# Minibinder variants against a bacterial CoA ligase

The target is bacterial 3-[(3aS,4S,7aS)-7a-methyl-1,5-dioxo-octahydro-1H-inden-4-yl]propanoyl:CoA ligase.

Target sequence: MTGAATVPPILIERMRSELGFAVVTTAYGLTECGGLATICDPADSATIIASTSGRAIPGTEVSIRDPQNRALPAGSTGEICLRGFHVMQGYFEDPQATAETIDSEGWLHTGDIGQQDAAGNLRITDRLKDMFIVGGFNCYPAEIEAGLMEHPGIAQVAVIGIPDARMGEVGCACVVLRHGVQLDEAGLIQWAREHMANYKVPRVVRFHDALPVNASNKVAKNELRAGFM

Starting binder: GMKELLKKLQKLTEKLNKLEAKKAAGKDSKKVDKDIEKTEEEIFNTAKEIAEVERAAGKPTALLHHDSPDGVKFYSFN

The two are predicted to dock like this:
């Protein structure tokens, strides 16, 4: 997993069993929705608590939506949108910011990308601003990064969109190789063509000793993109 | 205090994630493995301190809160 900080499931298990925490849970929320939109059930497995943000709280709806603001089915990736009582509570606390992000049907557009599983568990995977479009197809960096990480030679990868005269944008994979691995741009692109849809295949690969990080120690994708401006 | 312990837990979790990324890059793996183990021990001991503080007031609850794909904040209460 790239992008998001994770908590080891073993820590969740030990907090419950060894440290006497009655409840260990995980939630997602923004100021615009009153701080809480989804939460795991205390009885959820340590894996669910460690890897998801749970399901919508009462009075709140979660919808994963495409750029045309159409609802997507379970398992599909898109913008996390929230509607309901807690969105109105967030509006009261910061009405200008909230009004700028609520659409005509009442959905707060969070600017976060994610997916829900069939049980409604939410995973947050990208920021909307890091999405790019290749020939009309939406590309979500975390999905492409996860696919590239299946290559045994890759230690880390970050994917960004870069300008392209023909396609509008194309993907660029910024790659840290495992020590001792020999792999060039053409080799990785060919591997990717065999393992993902053509529009997701990075057209450019850059190799790094380490990926740049921002003040919060997250990969600084804006710095990676700046090398192509 | 409790606020300080929760911030410490957050920072240790961030440190562990960086160490795991460094391990995936493959250099200095013996030292990185040792630093991972130490960091995991510090995380557990910090959670233990939190539980001890909360147990005086009741049974503790821990909340892992996300407001972005990039991070988690820890809260504890009873």
């Amino acid at each position: 997993m790239t992008g998001a900080a994770t908590v080891p499931p073993i820590l969740i298990e030990r907090m419950r069993s060894e440290l006497g925490f009655a409840v260990v849970t995980t939630a997602y929320g923004l100021t615009e929705c009153g701080g809480l939109a989804t939460i795991c059930d205390p009885a959820d497995s340590a894996t669910i608590i460690a890897s998801t943000s749970g399901r919508a709280i009462p009075g709140t709806e979660v919808s994963i939506r495409d750029p045309q603001n159409r609802a997507l089915p379970a398992g599909s990736t898109g913008e996390i949108c929230l509607r309901g009582f807690h969105v109105m509570q967030g509006y009261f606390e910061d009405p200008q910011a909230t009004a700028e992000t609520i659409d005509s049907e009442g959905w707060l557009h969070t600017g976060d990308i994610g997916q829900q599983d069939a049980a409604g568990n939410l995973r947050i995977t990208d920021r909307l601003k890091d999405m790019f479009i290749v020939g009309g197809f939406n590309c979500y960096p975390a999905e492409i990064e996860a696919g590239l990480m299946e290559h045994p030679g890759i230690a880390q990868v970050a994917v960004i969109g870069i300008p392209d005269a023909r396609m509008g944008e194309v993907g660029c994979a910024c790659v840290v190789l495992r020590h001792g691995v020999q792999l060039d741009e053409a080799g990785l692109i060919q591997w990717a063509r065999e393992h993902m849809a053509n529009y997701k295949v990075p057209r450019v690969v850059r190799f790094h000793d380490a990926l740049p990080v921002n003040a919060s120690n997250k990969v600084a994708k804006n710095e990676l993109r700046a090398g192509f401006m | 205090g409790m606020k300080e312990l929760l911030k410490k837990l957050q920072k240790l979790t961030e440190k562990l994630n960086k160490l795991e990324a460094k391990k995936a890059a493959g250099k200095d793996s013996k030292k990185v493995d040792k630093d991972i183990e130490k960091t995991e021990e510090e995380i557990f001991n910090t959670a233990k301190e939190i539980a001890e503080v909360e147990r005086a007031a009741g049974k503790p609850t821990a909340l892992l809160h996300h407001d972005s794909p990039d991070g988690v904040k820890f809260y504890s209460f009873n």

All structures and outcomes here come from prediction, and none has been measured.

## Step 1: R55L

Arg55, in the binder's second helix, hydrogen-bonds to the backbone of target Leu19. Changing it to leucine is computed to be unfavorable, so the starting design stays. No reliable bound arrangement emerges, probably because leucine's side chain cannot donate that bond.

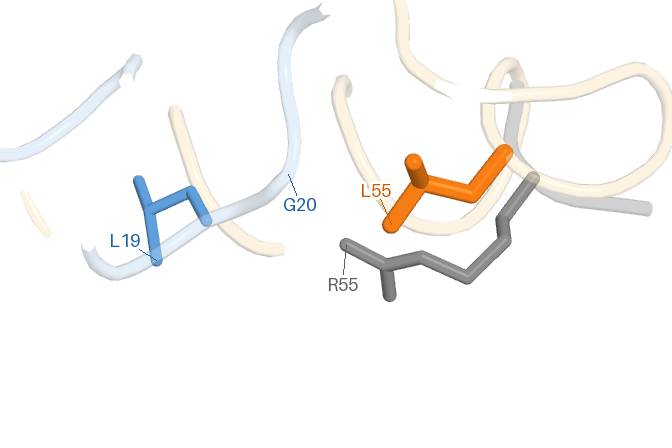
R55L overlaid on the earlier pose near target Leu19 and Gly20, with the old side chain gray, the new one orange and target residues blue. These views use one predicted model apiece and draw its polar contacts as dashes; the discussion ignores those that don't recur across predictions.

## Step 2: D67A and F77L

Binder Asp67, in the first strand, grazes target Tyr28, Gly29, Leu30 and Asp112, while loop residue Phe77 has no consistent partner. The pair is computed to be favorable, and both changes carry forward.

The binder shifts: Leu77 meets target Val23, and Ala67 skims Ala27 and Tyr28. Binder Glu40 and Ala47 gain contacts with target Leu11 and Phe21, while binder Ala24 leaves target Ala155 and Arg178. Removing a negative charge near Asp112 may help, but neither change is tested alone.

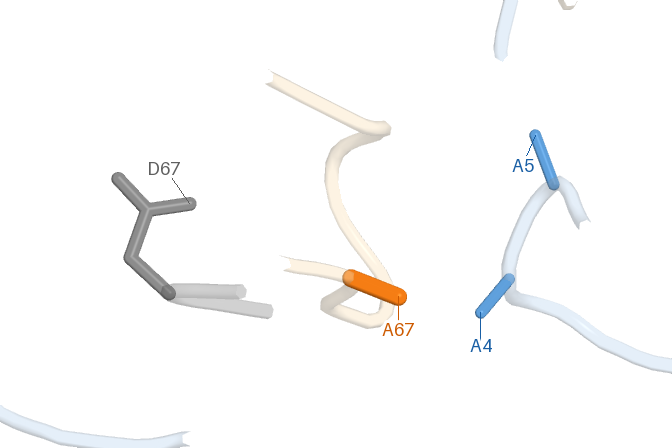
D67A near target Ala4 and Ala5, with the old binder overlaid on the new pose.

## Step 3: I43T and L77V

Binder Ile43, in the second helix, rests against target Leu11, and Leu77 against target Val23. Shrinking both is computed to be neutral, and neither change is kept. Thr43 still reaches Leu11, but Val77 loses its partner, suggesting that the Val23 contact is dispensable.

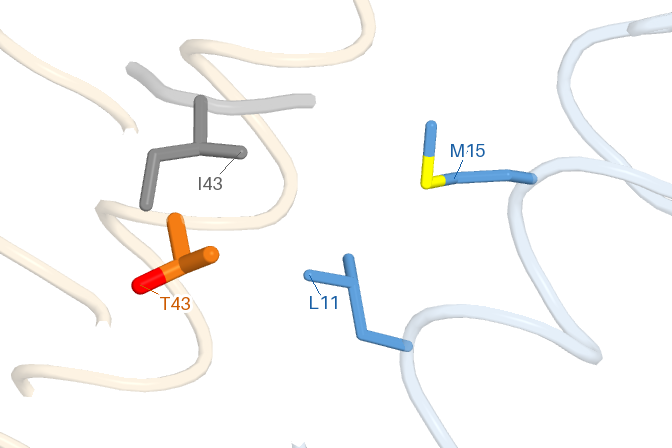
I43T beside target Leu11 and Met15.

## Step 4: R55M

Methionine now replaces binder Arg55, the hydrogen-bond donor to target Leu19. Against the best design so far, this is computed to be strongly unfavorable and is dropped. The binder cannot be placed with confidence. Methionine is long and flexible but, like leucine, lacks a side-chain donor, so arginine's charged tip seems to be what matters.

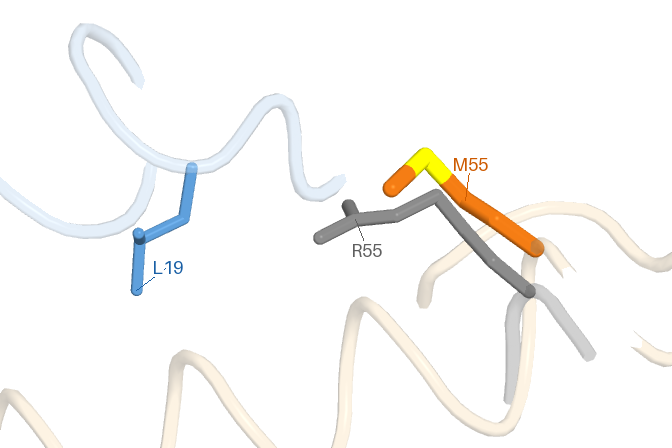
R55M beside target Leu19.

## Step 5: K27I

Lys27 sits in a binder loop without any lasting target contact. Isoleucine is computed to make little difference and is not adopted. It finds no partner either, which likely explains the indifference.

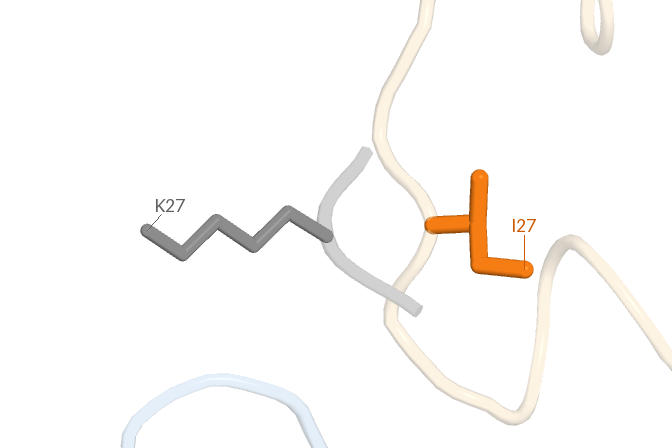
K27I with the old binder overlaid on the new pose and no target residue near enough to draw.

## Step 6: F44S

Phe44, on the binder's second helix, lies against Arg14, Glu18 and Leu19 of a target helix. Serine here is computed to be strongly unfavorable, so phenylalanine stays. The variant has no dependable docking. A small hydroxyl side chain presumably cannot cover Leu19 and the nonpolar stems of the two charged residues.

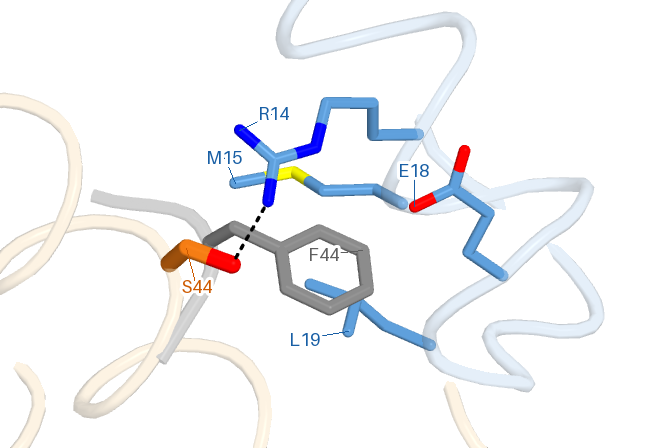
F44S facing target Arg14, Met15, Glu18 and Leu19.

## Step 7: T61P

Thr61, in the loop before the binder's first strand, touches target Phe21 and hydrogen-bonds to the backbone at Gly20, Ala22 and Val23. Proline is computed to be favorable and joins the best design so far.

Pro61 retains only the Phe21 contact and the backbone bond to Ala22, while binder His65 gains a bond to the backbone of target Ala5. Proline's restricted backbone may hold the loop ready for strand pairing, outweighing the lost bonds.

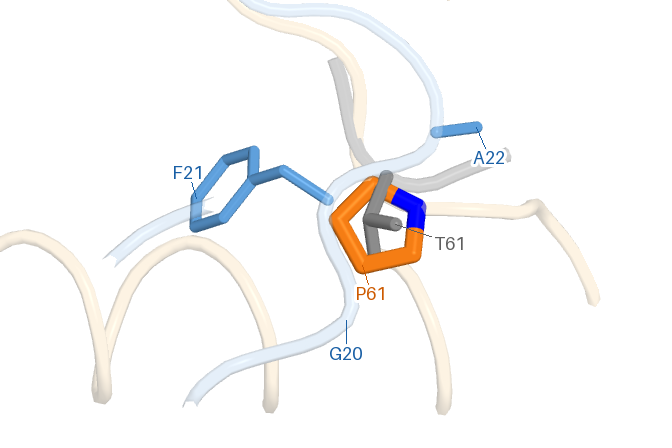
T61P next to target Gly20, Phe21 and Ala22.

## Step 8: L63F and H66I

In the binder's first strand, Leu63 touches target Phe21 and pairs with the backbone of Val23 and Thr25. Binder His66 contacts target Tyr28 and bonds to the Gly29 backbone. Together the changes are computed to be unfavorable and are discarded.

Phe63 keeps the pairing and adds target Met15, while Ile66 trades the hydrogen bond for contacts with target Ala27, Thr31 and Leu36. Binder Thr13, Glu40 and Ala47 lose contacts with target Thr6, Leu11 and Phe21. Either crowding by the ring or the missing bond could be responsible.

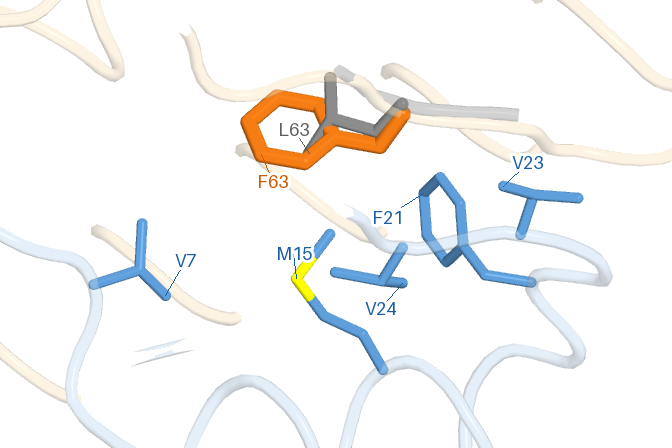
L63F among target Val7, Met15, Phe21, Val23 and Val24.

## Step 9: H65F and S68G

Binder His65 pairs with the backbone of target Thr25 and Ala27, touches Thr6, and hydrogen-bonds to Ala5 and Thr26. Farther along the binder strand, Ser68 brushes target Ala4. The computed effect is neutral, and neither change is retained.

Phe65 preserves the pairing and reaches target Val7, Ile12 and Ile49, while Gly68 stays peripheral. The added nonpolar contact may be offset by losses, including binder His66's bond to target Gly29.

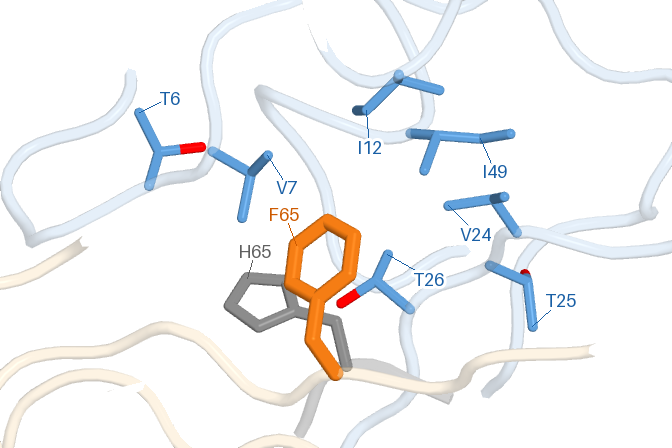
H65F with target residues including Val7, Ile12, Thr25, Thr26 and Ile49.

## Step 10: T13I and H66N

Thr13, in the binder's first helix, touches target Thr6, and binder His66 engages target Tyr28 and Gly29. This pair is computed to be about even with the best design so far and is set aside. Both new side chains only graze the target. Gains elsewhere, such as a backbone bond between binder Ala25 and target His179, may compensate.

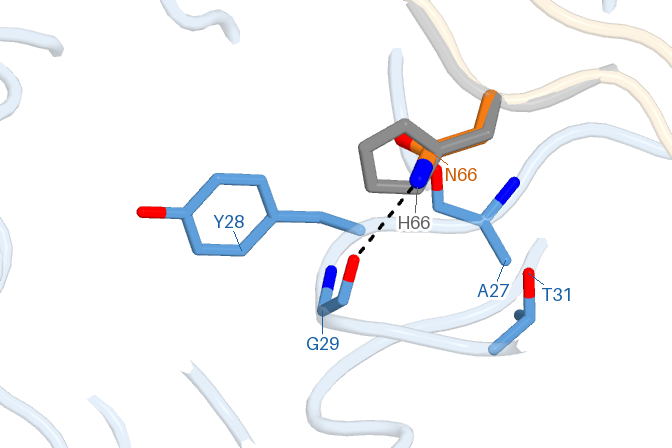
H66N near target Ala27, Tyr28, Gly29 and Thr31.

## Step 11: A47R and K48Y

On the binder's second helix, Ala47 nestles against target Met15 and Phe21, and Lys48 leans on target Leu19. The combination is computed to be strongly unfavorable and is rejected. No convincing complex is predicted. Arginine is plausibly too large and charged for alanine's nonpolar niche, though Tyr48 may share the blame.

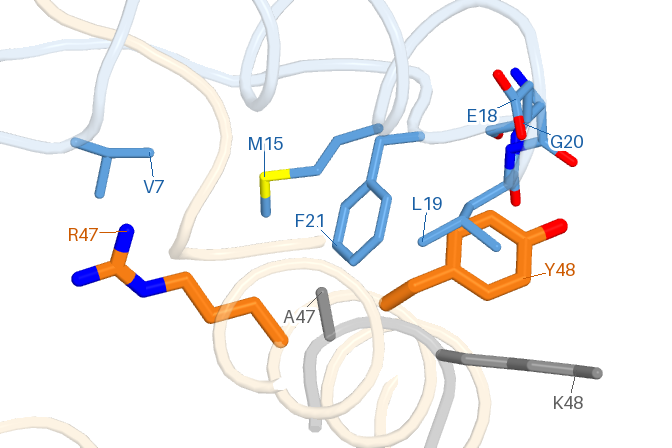
A47R and K48Y overlaid on the earlier pose, near target Met15, Glu18, Leu19 and Phe21.

## Step 12: Y75R

Tyr75, in the binder's second strand, has no persistent target contact. Arginine is computed to be neutral, and tyrosine stays. Arg75 is likewise unengaged, which may explain the tolerance, although binder His66 loses its bond to target Gly29.

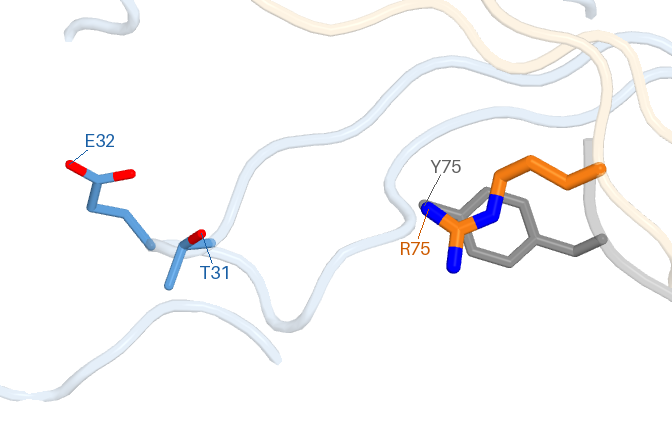
Y75R near target Thr31 and Glu32.

## Step 13: H65S and H66E

Binder His65 touches target Thr6 and bonds to Ala5, Thr25, Thr26 and Ala27, while binder His66 meets target Tyr28 and Gly29. Replacing both is computed to be favorable, making this the best design so far.

Ser65 keeps the strand pairing and the Thr26 bond. Glu66 lies against target Tyr28 and Leu30, bonding to the backbone of Gly29, Leu30 and Thr31 and to the Thr31 side chain. Binder Leu63, Val72 and Tyr75 pick up target Met15, Thr6 and Leu30, respectively. A carboxylate suits a loop offering backbone NH groups and a hydroxyl, which may explain the gain, but the two changes cannot be separated.

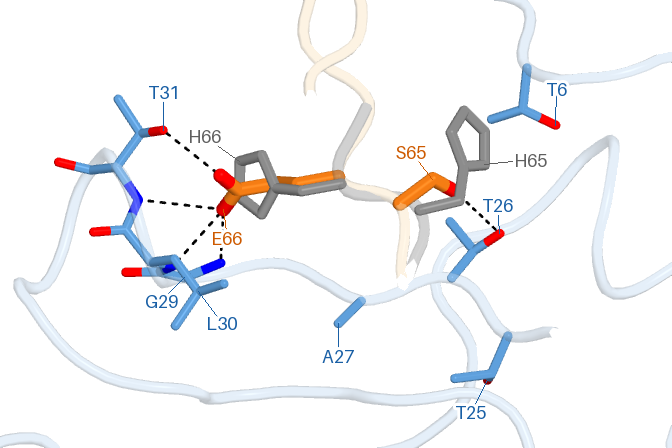
H65S and H66E along target Thr25, Thr26, Ala27, Gly29, Leu30 and Thr31.

## Step 14: L63S

Binder Leu63 now contacts target Met15 and Phe21 while pairing with Val23 and Thr25. The change to serine is computed to be strongly unfavorable, so leucine remains. The prediction settles on no trustworthy binding mode. Serine could make the same backbone bonds, which points to lost hydrophobic packing as the likely cause.

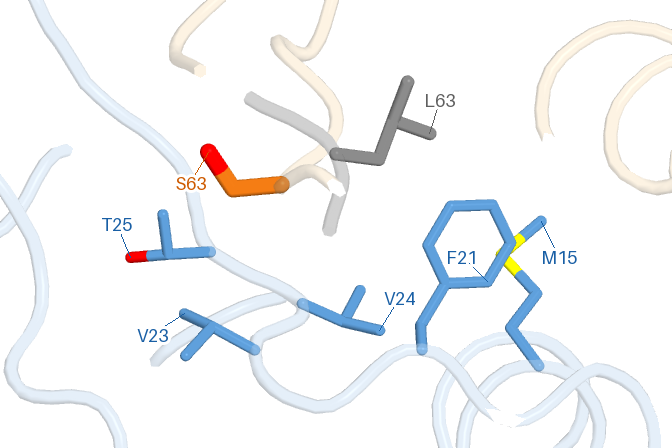
L63S beside target Met15, Phe21, Val23, Val24 and Thr25.

## Step 15: F44I and A47E

Binder Phe44 covers target Arg14, Glu18 and Leu19, and one turn along, Ala47 faces target Met15 and Phe21. This variant is computed to be strongly unfavorable and goes no further. Its placement on the target is uncertain. Burying glutamate is probably costly, and isoleucine may lack the ring's reach; either could suffice.

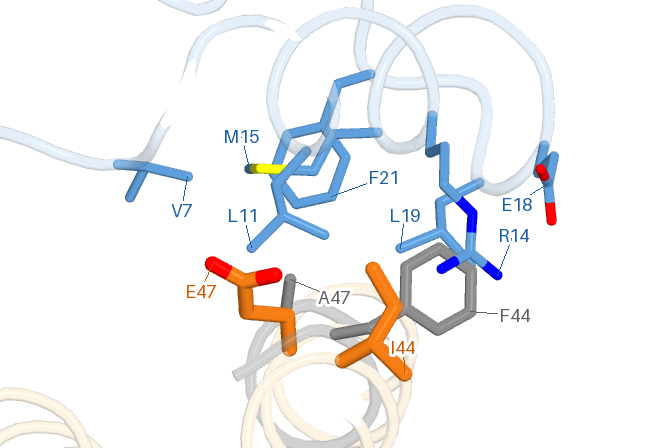
F44I and A47E overlaid on the earlier pose, near target Arg14, Met15, Glu18, Leu19 and Phe21.

## Step 16: L64S

Leu64, in the binder's first strand, lies across target Thr25, Thr26 and Ala27. Serine is computed to be neutral and is not carried forward. Ser64 touches only Thr25. Binder Leu63 and Glu66 lose target Met15 and Leu30, while binder Lys27 gains target His179. Neighboring strand side chains point opposite ways, so position 64 probably faces away from the hydrophobic patch that Leu63 fills.

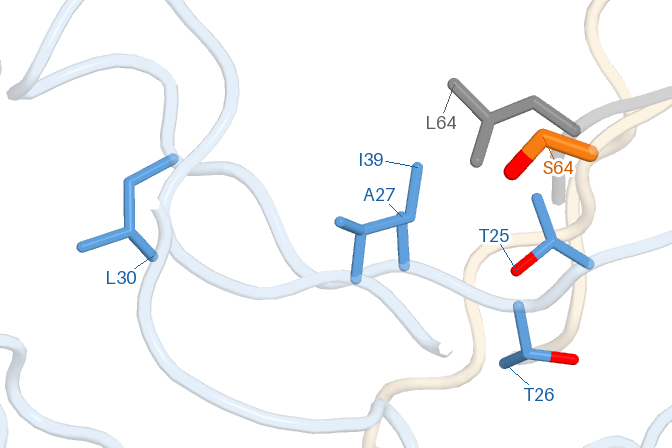
L64S near target Thr25, Thr26, Ala27, Leu30 and Ile39.

## The resulting design

The overall best comes from step 13. It carries T61P, H65S, H66E, D67A and F77L, and is computed to be far more favorable than the start, with a confidently predicted interface.

Final binder: GMKELLKKLQKLTEKLNKLEAKKAAGKDSKKVDKDIEKTEEEIFNTAKEIAEVERAAGKPPALLSEASPDGVKFYSLN

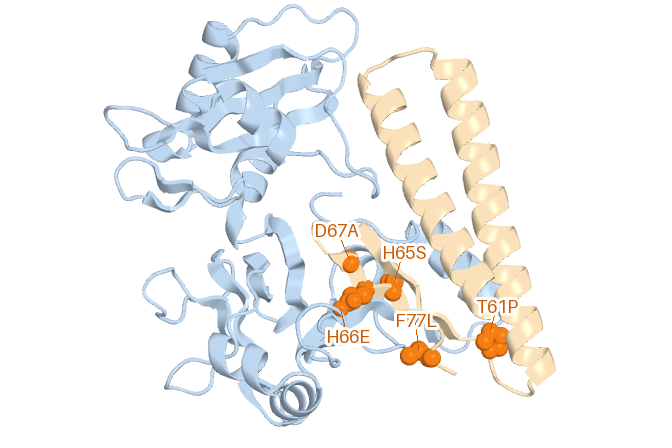
The whole final complex, with the target pale blue, the binder pale orange and side chains that differ from the start as orange spheres.

## What this target wants

The predictions favor nonpolar cover for target Met15, Leu19 and Phe21: an aromatic ring at binder position 44, leucine at 63 and probably a small residue at 47. At the patch's edge, they favor Arg55 bonding to the backbone of target Leu19.

They also favor a binder strand paired with target Val23 through Ala27 and preceded by Pro61. Ser65 with Glu66 suits target Thr26 and the Gly29 to Thr31 loop, and Ala67 with Leu77 also helps, though each is supported only as a pair. Binder positions 27, 43, 64 and 75 tolerate the changes tried.

Avoid serine at 44 or 63 and nonpolar replacements for Arg55. Paired changes also argue against large charged residues at 47 and against combining Phe63 with Ile66.